Client: What is the target, and where does the binder sit on it?

Consultant: It is a plasmid stabilization protein from Flavobacteriales. The binder, an antibody Fv, is modelled against its N-terminal strand and neighbouring helices. All structures and binding effects here come from evaluating computed interfaces, not from measurement.

Client: Here is the target sequence: MKIVWEDRALSDLKNAISFIKLQSPKNAEMVLEKLIKLSESLSNMPYKFPKEPVYNRENIRFVTKWSFKIIYQVENEMIIILRIFSIHQNPDKILE

And here is the starting design: VH: QVQLVESGGGVVQPGRSLRLSCAASGFTVSSYAMHWVRQAPGKGLEWVAVITGDDGITYSVDSVKGRFTISRDNSKNTLFLQMNSLRAEDTAVYYCAKNLYGGISLGVMDVWGQGTTVTVSS VL: QSVLTQPPSVSAAPGQKVTISCSGSSSNIEYLYVSWYQQLPGTAPKLLIYDNNQRASGIPDRFSGSKSGTSTTLGITGLQTGDEADYYCGTFDLFYFEVVFGGGTKLTVL

Predicted complex (target, then binder):
Amino acid sequence: MKIVWEDRALSDLKNAISFIKLQSPKNAEMVLEKLIKLSESLSNMPYKFPKEPVYNRENIRFVTKWSFKIIYQVENEMIIILRIFSIHQNPDKILE
Amino acid sequence: QVQLVESGGGVVQPGRSLRLSCAASGFTVSSYAMHWVRQAPGKGLEWVAVITGDDGITYSVDSVKGRFTISRDNSKNTLFLQMNSLRAEDTAVYYCAKNLYGGISLGVMDVWGQGTTVTVSS
Amino acid sequence: QSVLTQPPSVSAAPGQKVTISCSGSSSNIEYLYVSWYQQLPGTAPKLLIYDNNQRASGIPDRFSGSKSGTSTTLGITGLQTGDEADYYCGTFDLFYFEVVFGGGTKLTVL
């Protein structure tokens, strides 16, 4: 399946990585690699992770890694990365 | 039918400003990511900046941050590059390019303009 | 800043096959999608390949793209003298949030 990052998800990722870079560039590289690998793995059994409750749609799922929640949409031949939400953010901002 | 035409290049002294324009036809500029790419004489391609489609998020190469601003005017179907504090190393042919997609994670420049030349010299 | 690595030049005879390599990293080529561009002398670049291996409209099937790990390859078969050009790979980079090009490869058809 093709992995596509929506612009908001890229912006979310940039903000998360930029914050970590200020503290440790080495940790930023490791975090980025792990988040990218996790996102690539979503094409294998894409419905095995739970439905995202705020979107509340069967084809919108989420997976967590560390303090990050990756929200993605399953479309036929694509996985669309919608958000990389920090669990320290207000969850009402998911749909913004 | 899809076409991009750059303008606004010229010869300027260091420290001066230029504004490049890219007139688009055959498509709606706000539906796609739009790029500026430059090429110094005898050198390879260097990406400069992008504005994403619907969200209008911008990214630029570090060497131009704080000096160059990419923008668009949807009513004129036109992309711009405002270039301030120009330096000799900014001397290049500047191309605008249409991304195949609205977002940039599938970054593909499917239509290119002919380029406009910027020369920065004393 | 992220840079993609290409050989500075390649050459082959008319009718032969050539490959042009492009090497990157896990933040670009490995997990994102590669495009290839042809720039004929004195002209703007033209899209050849997108999404790693898809030919752009009007590009003959003697042009092909492939990707393995952090490397990608443009293949050109049945070389013609009109194929003499500079060739660039390009992709987005998730660490620097930039589009990055390779340094370019000059193809000479002898």
């Amino acid at each position: 399946m093709k992995i596509v990052w929506e612009d908001r998800a890229l912006s979310d990722l940039k903000n998360a990585i930029s914050f970590i870079k200020l503290q440790s560039p080495k940790n930023a590289e490791m975090v980025l690699e792990k988040l990218i690998k996790l996102s690539e793995s979503l094409s294998n059994m894409p419905y095995k992770f739970p439905k995202e409750p705020v979107y509340n749609r069967e084809n919108i799922r989420f997976v967590t890694k560390w303090s990050f929640k990756i929200i993605y949409q399953v479309e036929n031949e694509m996985i669309i990365i919608l958000r990389i939400f920090s669990i320290h953010q207000n969850p009402d901002k998911i749909l913004e | 039918q899809v076409q991009l035409v750059e303008s606004g290049g010229g010869v300027v002294q260091p420290g001066r400003s230029l504004r490049l324009s890219c007139a688009a036809s055959g498509f709606t500029v706000s539906s796609y990511a739009m790029h500026w790419v430059r090429q110094a004489p005898g050198k390879g391609l260097e990406w400069v900046a992008v504005i994403t489609g619907d969200d209008g998020i911008t990214y630029s190469v570090d060497s131009v941050k704080g000096r160059f601003t990419i923008s668009r005017d949807n009513s004129k179907n036109t992309l711009f590059l405002q270039m301030n504090s120009l330096r000799a190393e900014d001397t290049a042919v500047y191309y605008c390019a249409k991304n195949l997609y609205g977002g940039i994670s599938l970054g593909v420049m499917d239509v290119w303009g002919q380029g406009t030349t910027v020369t920065v010299s004393s | 800043q992220s840079v993609l690595t290409q050989p500075p030049s390649v050459s082959a005879a008319p009718g032969q096959k050539v490959t042009i390599s492009c090497s990157g990293s896990s933040s670009n080529i490995e997990y994102l999608y590669v495009s290839w561009y042809q720039q004929l002398p004195g002209t703007a670049p033209k899209l050849l390949i997108y999404d790693n291996n898809q030919r752009a409209s009007g590009i003959p099937d003697r042009f092909s793209g492939s990707k393995s790990g952090t490397s990608t390859t443009l293949g050109i078969t049945g070389l013609q003298t009109g194929d003499e050009a500079d060739y660039y790979c390009g992709t987005f980079d998730l660490f620097y949030f930039e589009v990055v090009f390779g340094g370019g490869t000059k193809l000479t058809v002898l």

Consultant: Binder residues take H: or L: for the heavy or light chain, and target residues have no prefix. Numbering is sequential along each chain and follows no antibody scheme. Each variant is made from, and compared with, the best design so far, called the template.

Client: Tell me plainly whether H:Y59S is predicted to help or harm binding.

Consultant: It harms predicted binding. H:Y59, in CDR-H2, rests against K14 on a target helix, and serine scarcely reaches that lysine. Losing the ring's contact probably costs more than is recovered by a new salt bridge between H:D55 and R8.

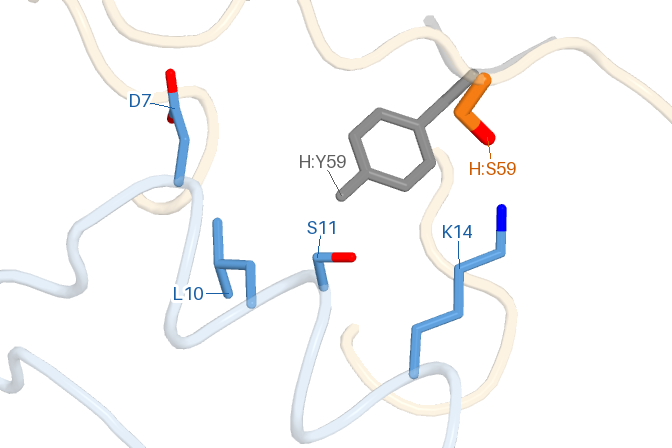
H:Y59S beside D7, L10, S11 and K14, with the old side chain gray, the new one orange and target residues blue. The close-ups each come from a single predicted structure, whose polar contacts are dashed; the description keeps to bonds found in a majority of the models.

Client: Is L:Y31K likely to make the binder stickier?

Consultant: No, it is predicted to be less sticky. This CDR-L1 tyrosine lies across I36, K37 and E40. Lysine keeps I36 and forms a salt bridge with E40, but gives up K37, while L:F92 loses L10. Broad coverage seems more valuable here than a charge pair.

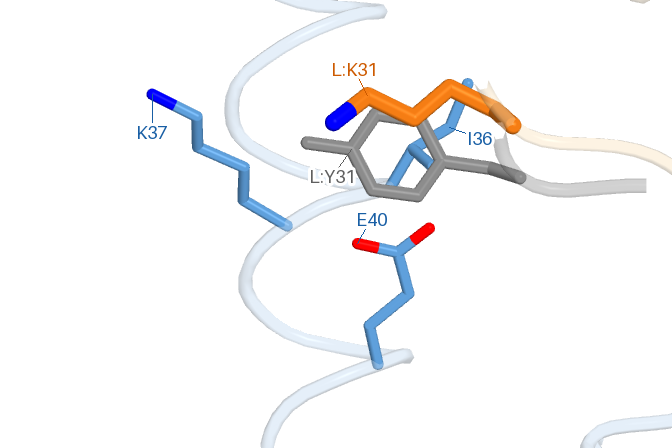
L:Y31K with target residues I36, K37 and E40.

Client: Does the L:Y33D variant gain or lose affinity?

Consultant: It loses predicted affinity. L:Y33, also in CDR-L1, leans on K2 and hydrogen-bonds to the backbone of I3. The aspartate variant cannot be placed reliably, so its contacts are unknown, though a short carboxylate is plausibly a poor substitute for a ring.

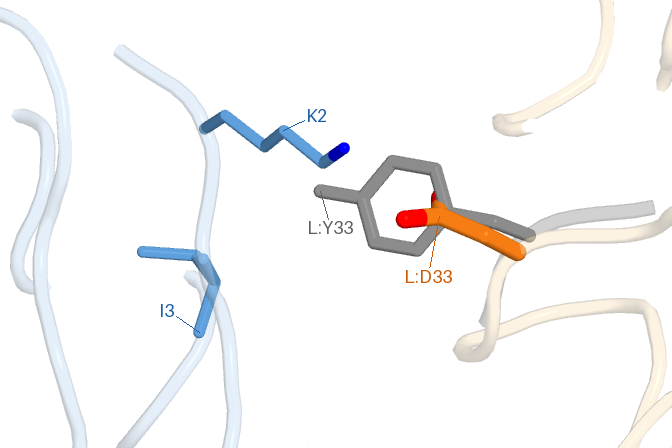
L:Y33D with target residues K2 and I3.

Client: Where does L:F95W stand relative to the template?

Consultant: Far ahead in predicted binding, and it becomes the template. Both rings, in CDR-L3, touch I17, K21, A28, E29 and L32, and the binder backbone keeps its hydrogen bond to K21. The larger indole may fill this space between helices more fully, even though L:L94 loses contact with L13 and L32.

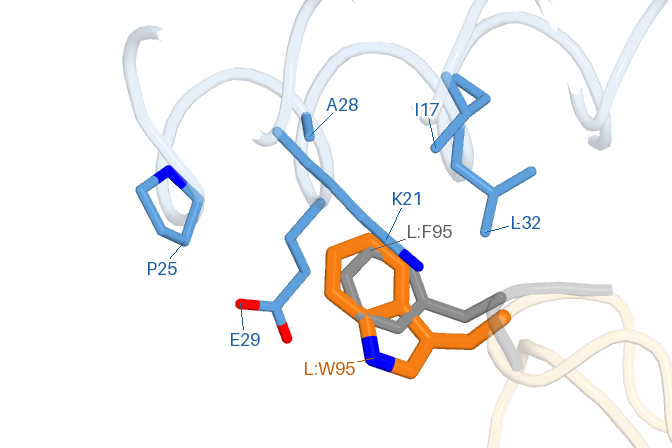
L:F95W among target residues I17, K21, P25, A28, E29 and L32.

Client: Does the binder bind better with L:Y31F?

Consultant: No, about the same in the predictions, so tyrosine stays. Phenylalanine covers I36, K37 and E40 just as tyrosine does. That suggests the ring does the work and the hydroxyl adds little.

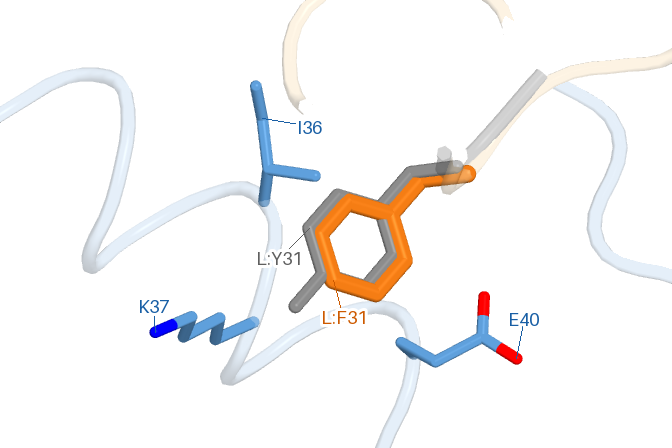
L:Y31F with target residues I36, K37 and E40.

Client: Is it correct to say that L:W95Q outperforms the template?

Consultant: No, it is predicted to underperform by a wide margin. The edit removes the indole that spans I17, K21, A28, E29 and L32, and no dependable bound arrangement emerges for glutamine. A flexible polar side chain presumably cannot replace so much nonpolar surface.

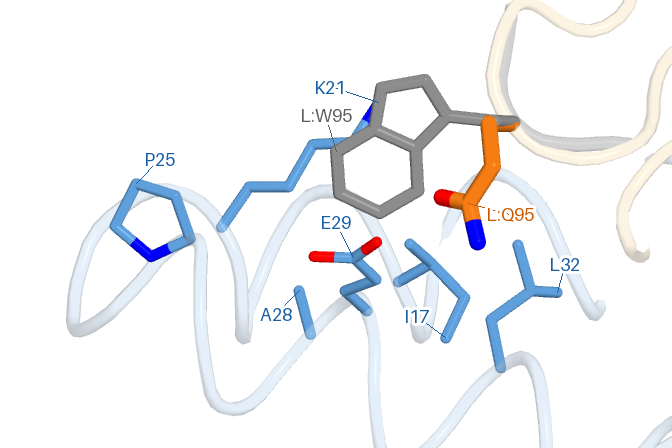
L:W95Q laid onto the earlier design's pose, near I17, K21, A28, E29 and L32.

Client: Does H:T52R help or harm binding?

Consultant: It harms it, by prediction. H:T52, in CDR-H2, sits against D7. Arginine adds a salt bridge to D7 and hydrogen bonds to its backbone and to S11, but H:I57 loses D7 and H:L106 loses V4. Accommodating the long side chain may unsettle its surroundings more than the new bonds repay.

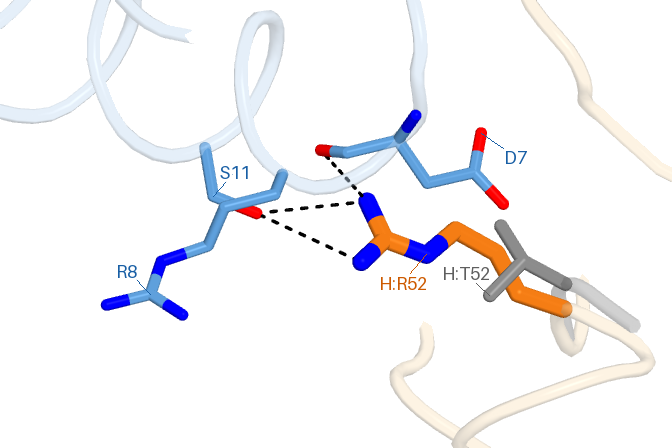
H:T52R with target residues D7, R8 and S11.

Client: Is H:S105Q likely to make the binder stickier?

Consultant: Yes, it is expected to be stickier, and the edit joins the template. In CDR-H3, serine touches W5 and hydrogen-bonds to its backbone. Glutamine bonds to K2 and pairs backbone to backbone with W5. Elsewhere, H:D55 gains a salt bridge to R8, and H:Y59 and H:Y101 gain hydrogen bonds, while some contacts with D7 and K2 disappear. The benefit may come from this wider resettling.

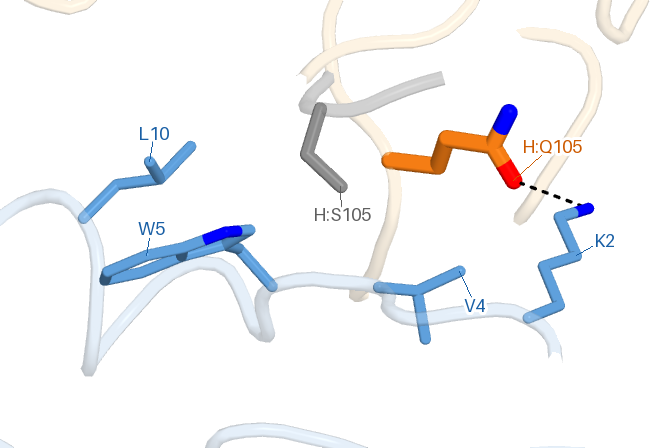
H:S105Q with target residues K2, V4, W5 and L10.

Client: Explain whether H:Y59H gains or loses affinity.

Consultant: Neither; predicted affinity is conserved, and the template stands. Tyrosine touches K14 and now bonds to the backbone of S11, whereas histidine hydrogen-bonds to both residues. Taken with the serine result, this suggests the position needs enough reach to engage K14, which either ring supplies.

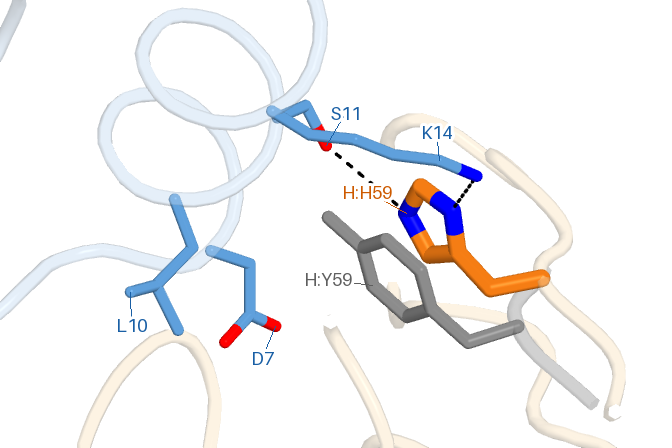
H:Y59H with target residues D7, L10, S11 and K14.

Client: Where does L:W95H stand against the template?

Consultant: Behind it in predicted binding. Of tryptophan's partners, histidine retains only L32, and the backbone hydrogen bond to K21 is gone. Aromatic character alone appears insufficient when the ring is small and polar.

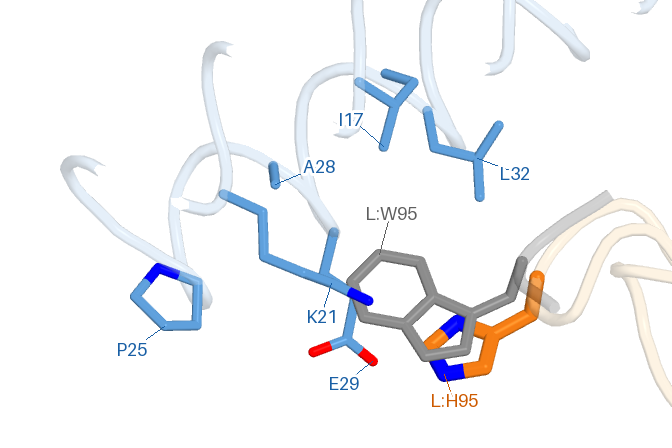
L:W95H among target residues I17, K21, P25, A28, E29 and L32.

Client: Is binding better with H:T52S?

Consultant: No, it is modelled as worse. Serine lacks threonine's methyl group and only grazes D7. The backbone bond between H:G103 and D7 also goes, as do the links from H:D55 to R8 and H:Y59 to S11. The methyl may help seat this whole region.

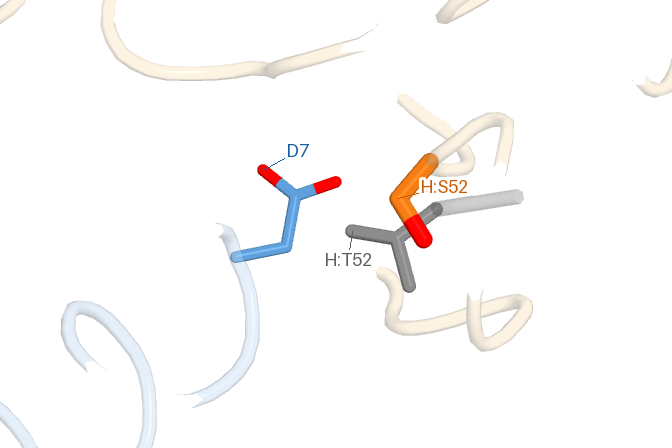
H:T52S with target residue D7.

Client: Would it be correct to say that L:F97R outperforms the template?

Consultant: No, its computed binding is far worse. L:F97, in CDR-L3, lies against L13 and K14. The arginine variant has no trustworthy placement, so I can only infer that a positive charge suits neither the leucine nor the lysine beside it.

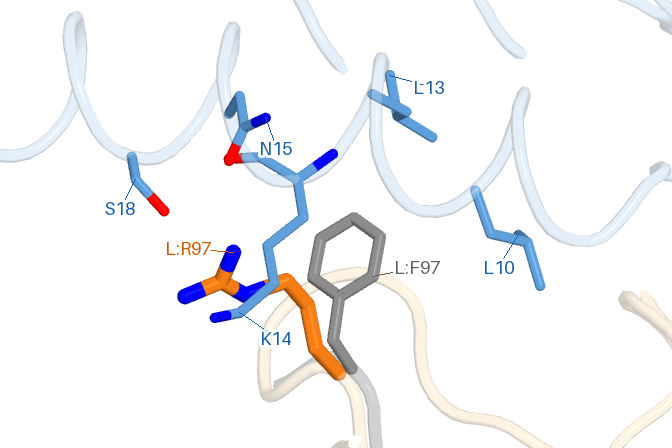
L:F97R laid onto the earlier design's pose, near L10, L13, K14, N15 and S18.

Client: Plainly, does H:T52K help or harm?

Consultant: It harms predicted binding greatly. Lysine keeps the contact with D7 and adds a salt bridge, yet the same surrounding bonds vanish as with serine, and the negative H:D55 ends up close to D7. With longer and smaller replacements both failing, threonine's compact, branched shape seems to be what fits.

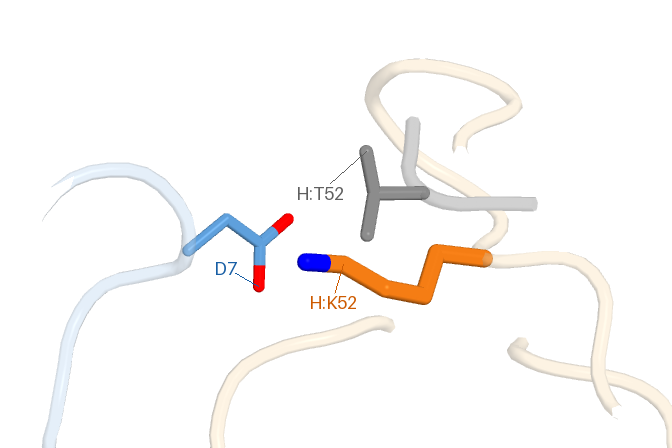
H:T52K with target residue D7.

Client: Is H:I104R likely to make the binder stickier?

Consultant: Yes, stickier by prediction, so it is carried forward. In the template this CDR-H3 isoleucine touches W5 and E6. Arginine keeps E6 but comes near the like-charged K2, while H:Q105 gains contact with V4 and L:Y33 with I3. A closer fit along the strand, or the acidity of E6, may help, but no salt bridge appears and the contacts do not clearly explain the gain.

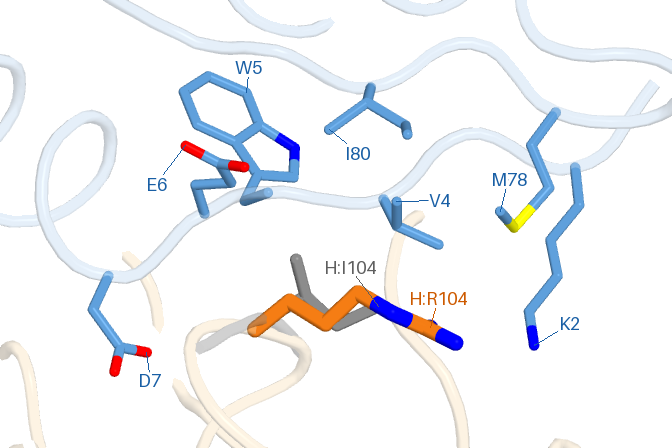
H:I104R with target residues K2, V4, W5, E6, D7, M78 and I80.

Client: Does L:L94I gain or lose affinity?

Consultant: Neither; computed affinity holds steady, and leucine stays. This CDR-L3 residue touches L32 and I36, and isoleucine additionally reaches W5, L10 and L13. Either isomer seems to suit this hydrophobic patch, and touching more residues need not improve predicted binding.

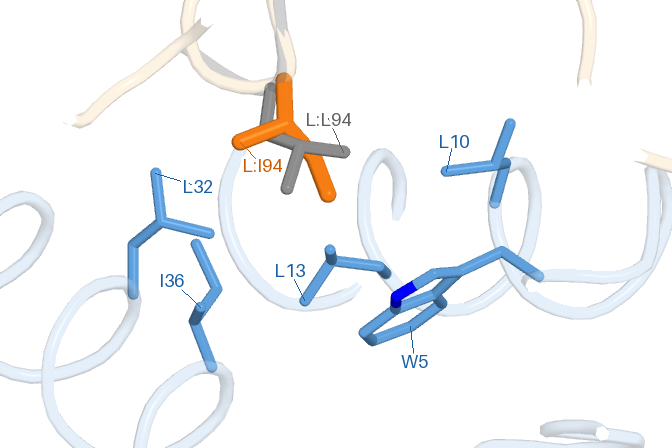
L:L94I with target residues W5, L10, L13, L32 and I36.

Client: Where does L:W95I stand relative to the template?

Consultant: Behind it, according to the predictions. Tryptophan here contacts K21, A28, E29 and L32, with a backbone hydrogen bond to K21, while isoleucine merely brushes L32. Being hydrophobic is apparently not enough without the indole's breadth.

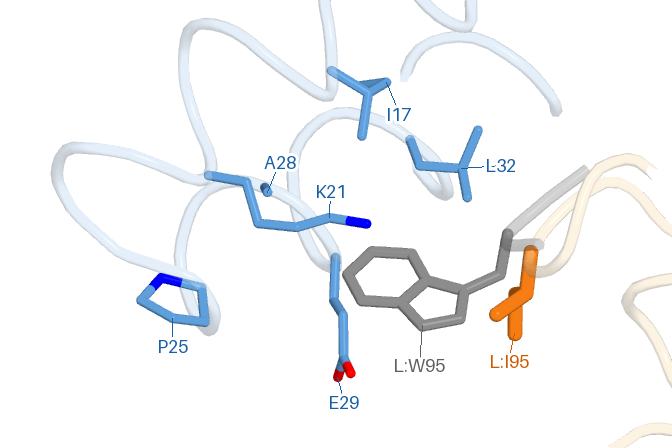
L:W95I among target residues I17, K21, P25, A28, E29 and L32.

Client: Does the binder bind better with L:Y33F?

Consultant: No, predicted binding is about the same, and the template keeps tyrosine. Phenylalanine loses I3, including the hydrogen bond to its backbone, but stays on K2 and picks up V4. Set beside the aspartate result, this suggests the ring matters more than the hydroxyl.

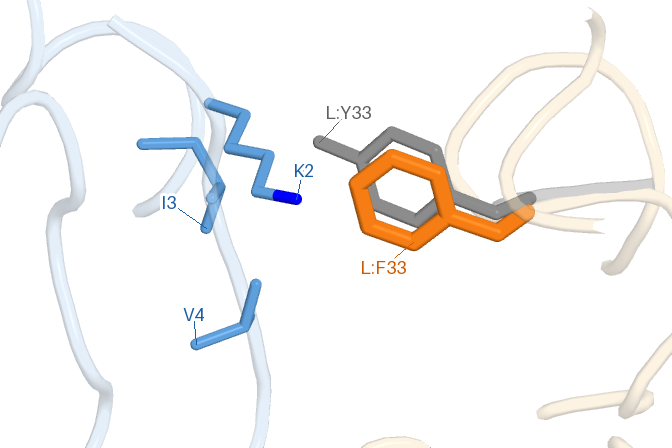
L:Y33F with target residues K2, I3 and V4.

Client: Is it correct that H:L106Y outperforms the template?

Consultant: No, it is predicted to fall far short. This CDR-H3 leucine rests on L10. Tyrosine keeps that contact and hydrogen-bonds to D7, but H:I57 and H:Y59 both lose their hold on S11. The extra bulk may shift CDR-H2 away from the helix.

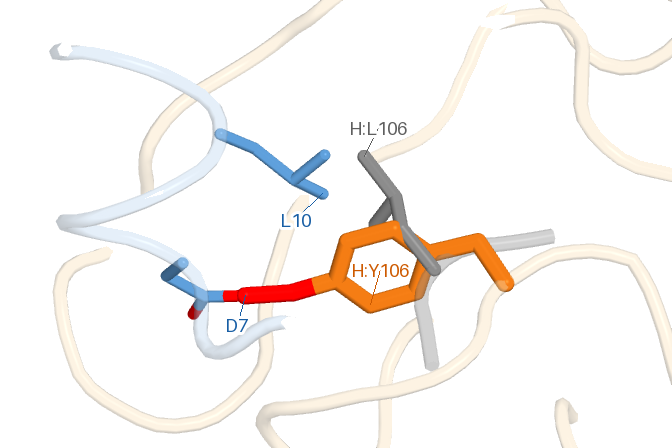
H:L106Y with target residues D7 and L10.

Client: Which design comes out best overall?

Consultant: The one carrying L:F95W+H:S105Q+H:I104R. It is predicted to bind far better than the start, and its interface is modelled with confidence. Its sequence is: VH: QVQLVESGGGVVQPGRSLRLSCAASGFTVSSYAMHWVRQAPGKGLEWVAVITGDDGITYSVDSVKGRFTISRDNSKNTLFLQMNSLRAEDTAVYYCAKNLYGGRQLGVMDVWGQGTTVTVSS VL: QSVLTQPPSVSAAPGQKVTISCSGSSSNIEYLYVSWYQQLPGTAPKLLIYDNNQRASGIPDRFSGSKSGTSTTLGITGLQTGDEADYYCGTFDLWYFEVVFGGGTKLTVL

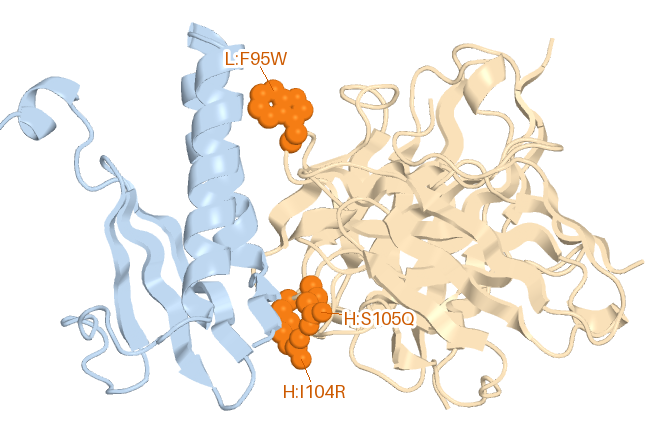
The whole final complex, with the target pale blue, the binder pale orange and side chains that differ from the start as orange spheres.

Client: So what does this target want from a binder?

Consultant: On the helices, the predictions favor broad nonpolar contact, above all tryptophan at L:95 against K21, A28, E29 and L32. Around it they favor phenylalanine at L:97, leucine or isoleucine at L:94, tyrosine or phenylalanine at L:31, and leucine at H:106 against L10.

Along the strand, they favor an aromatic ring at L:33, glutamine at H:105 bonding to K2 and the W5 backbone, and arginine at H:104 beside E6. Near D7, S11 and K14, they prefer threonine at H:52 and tyrosine or histidine at H:59.

They argue against shrinking L:95, H:52 or H:59, putting a bulky ring at H:106, or trading the rings at L:31, L:33 and L:97 for charged side chains. They also discourage reaching for E40 from L:31 or D7 from H:52 with a long basic residue, since the salt bridges form in the models and predicted binding still falls.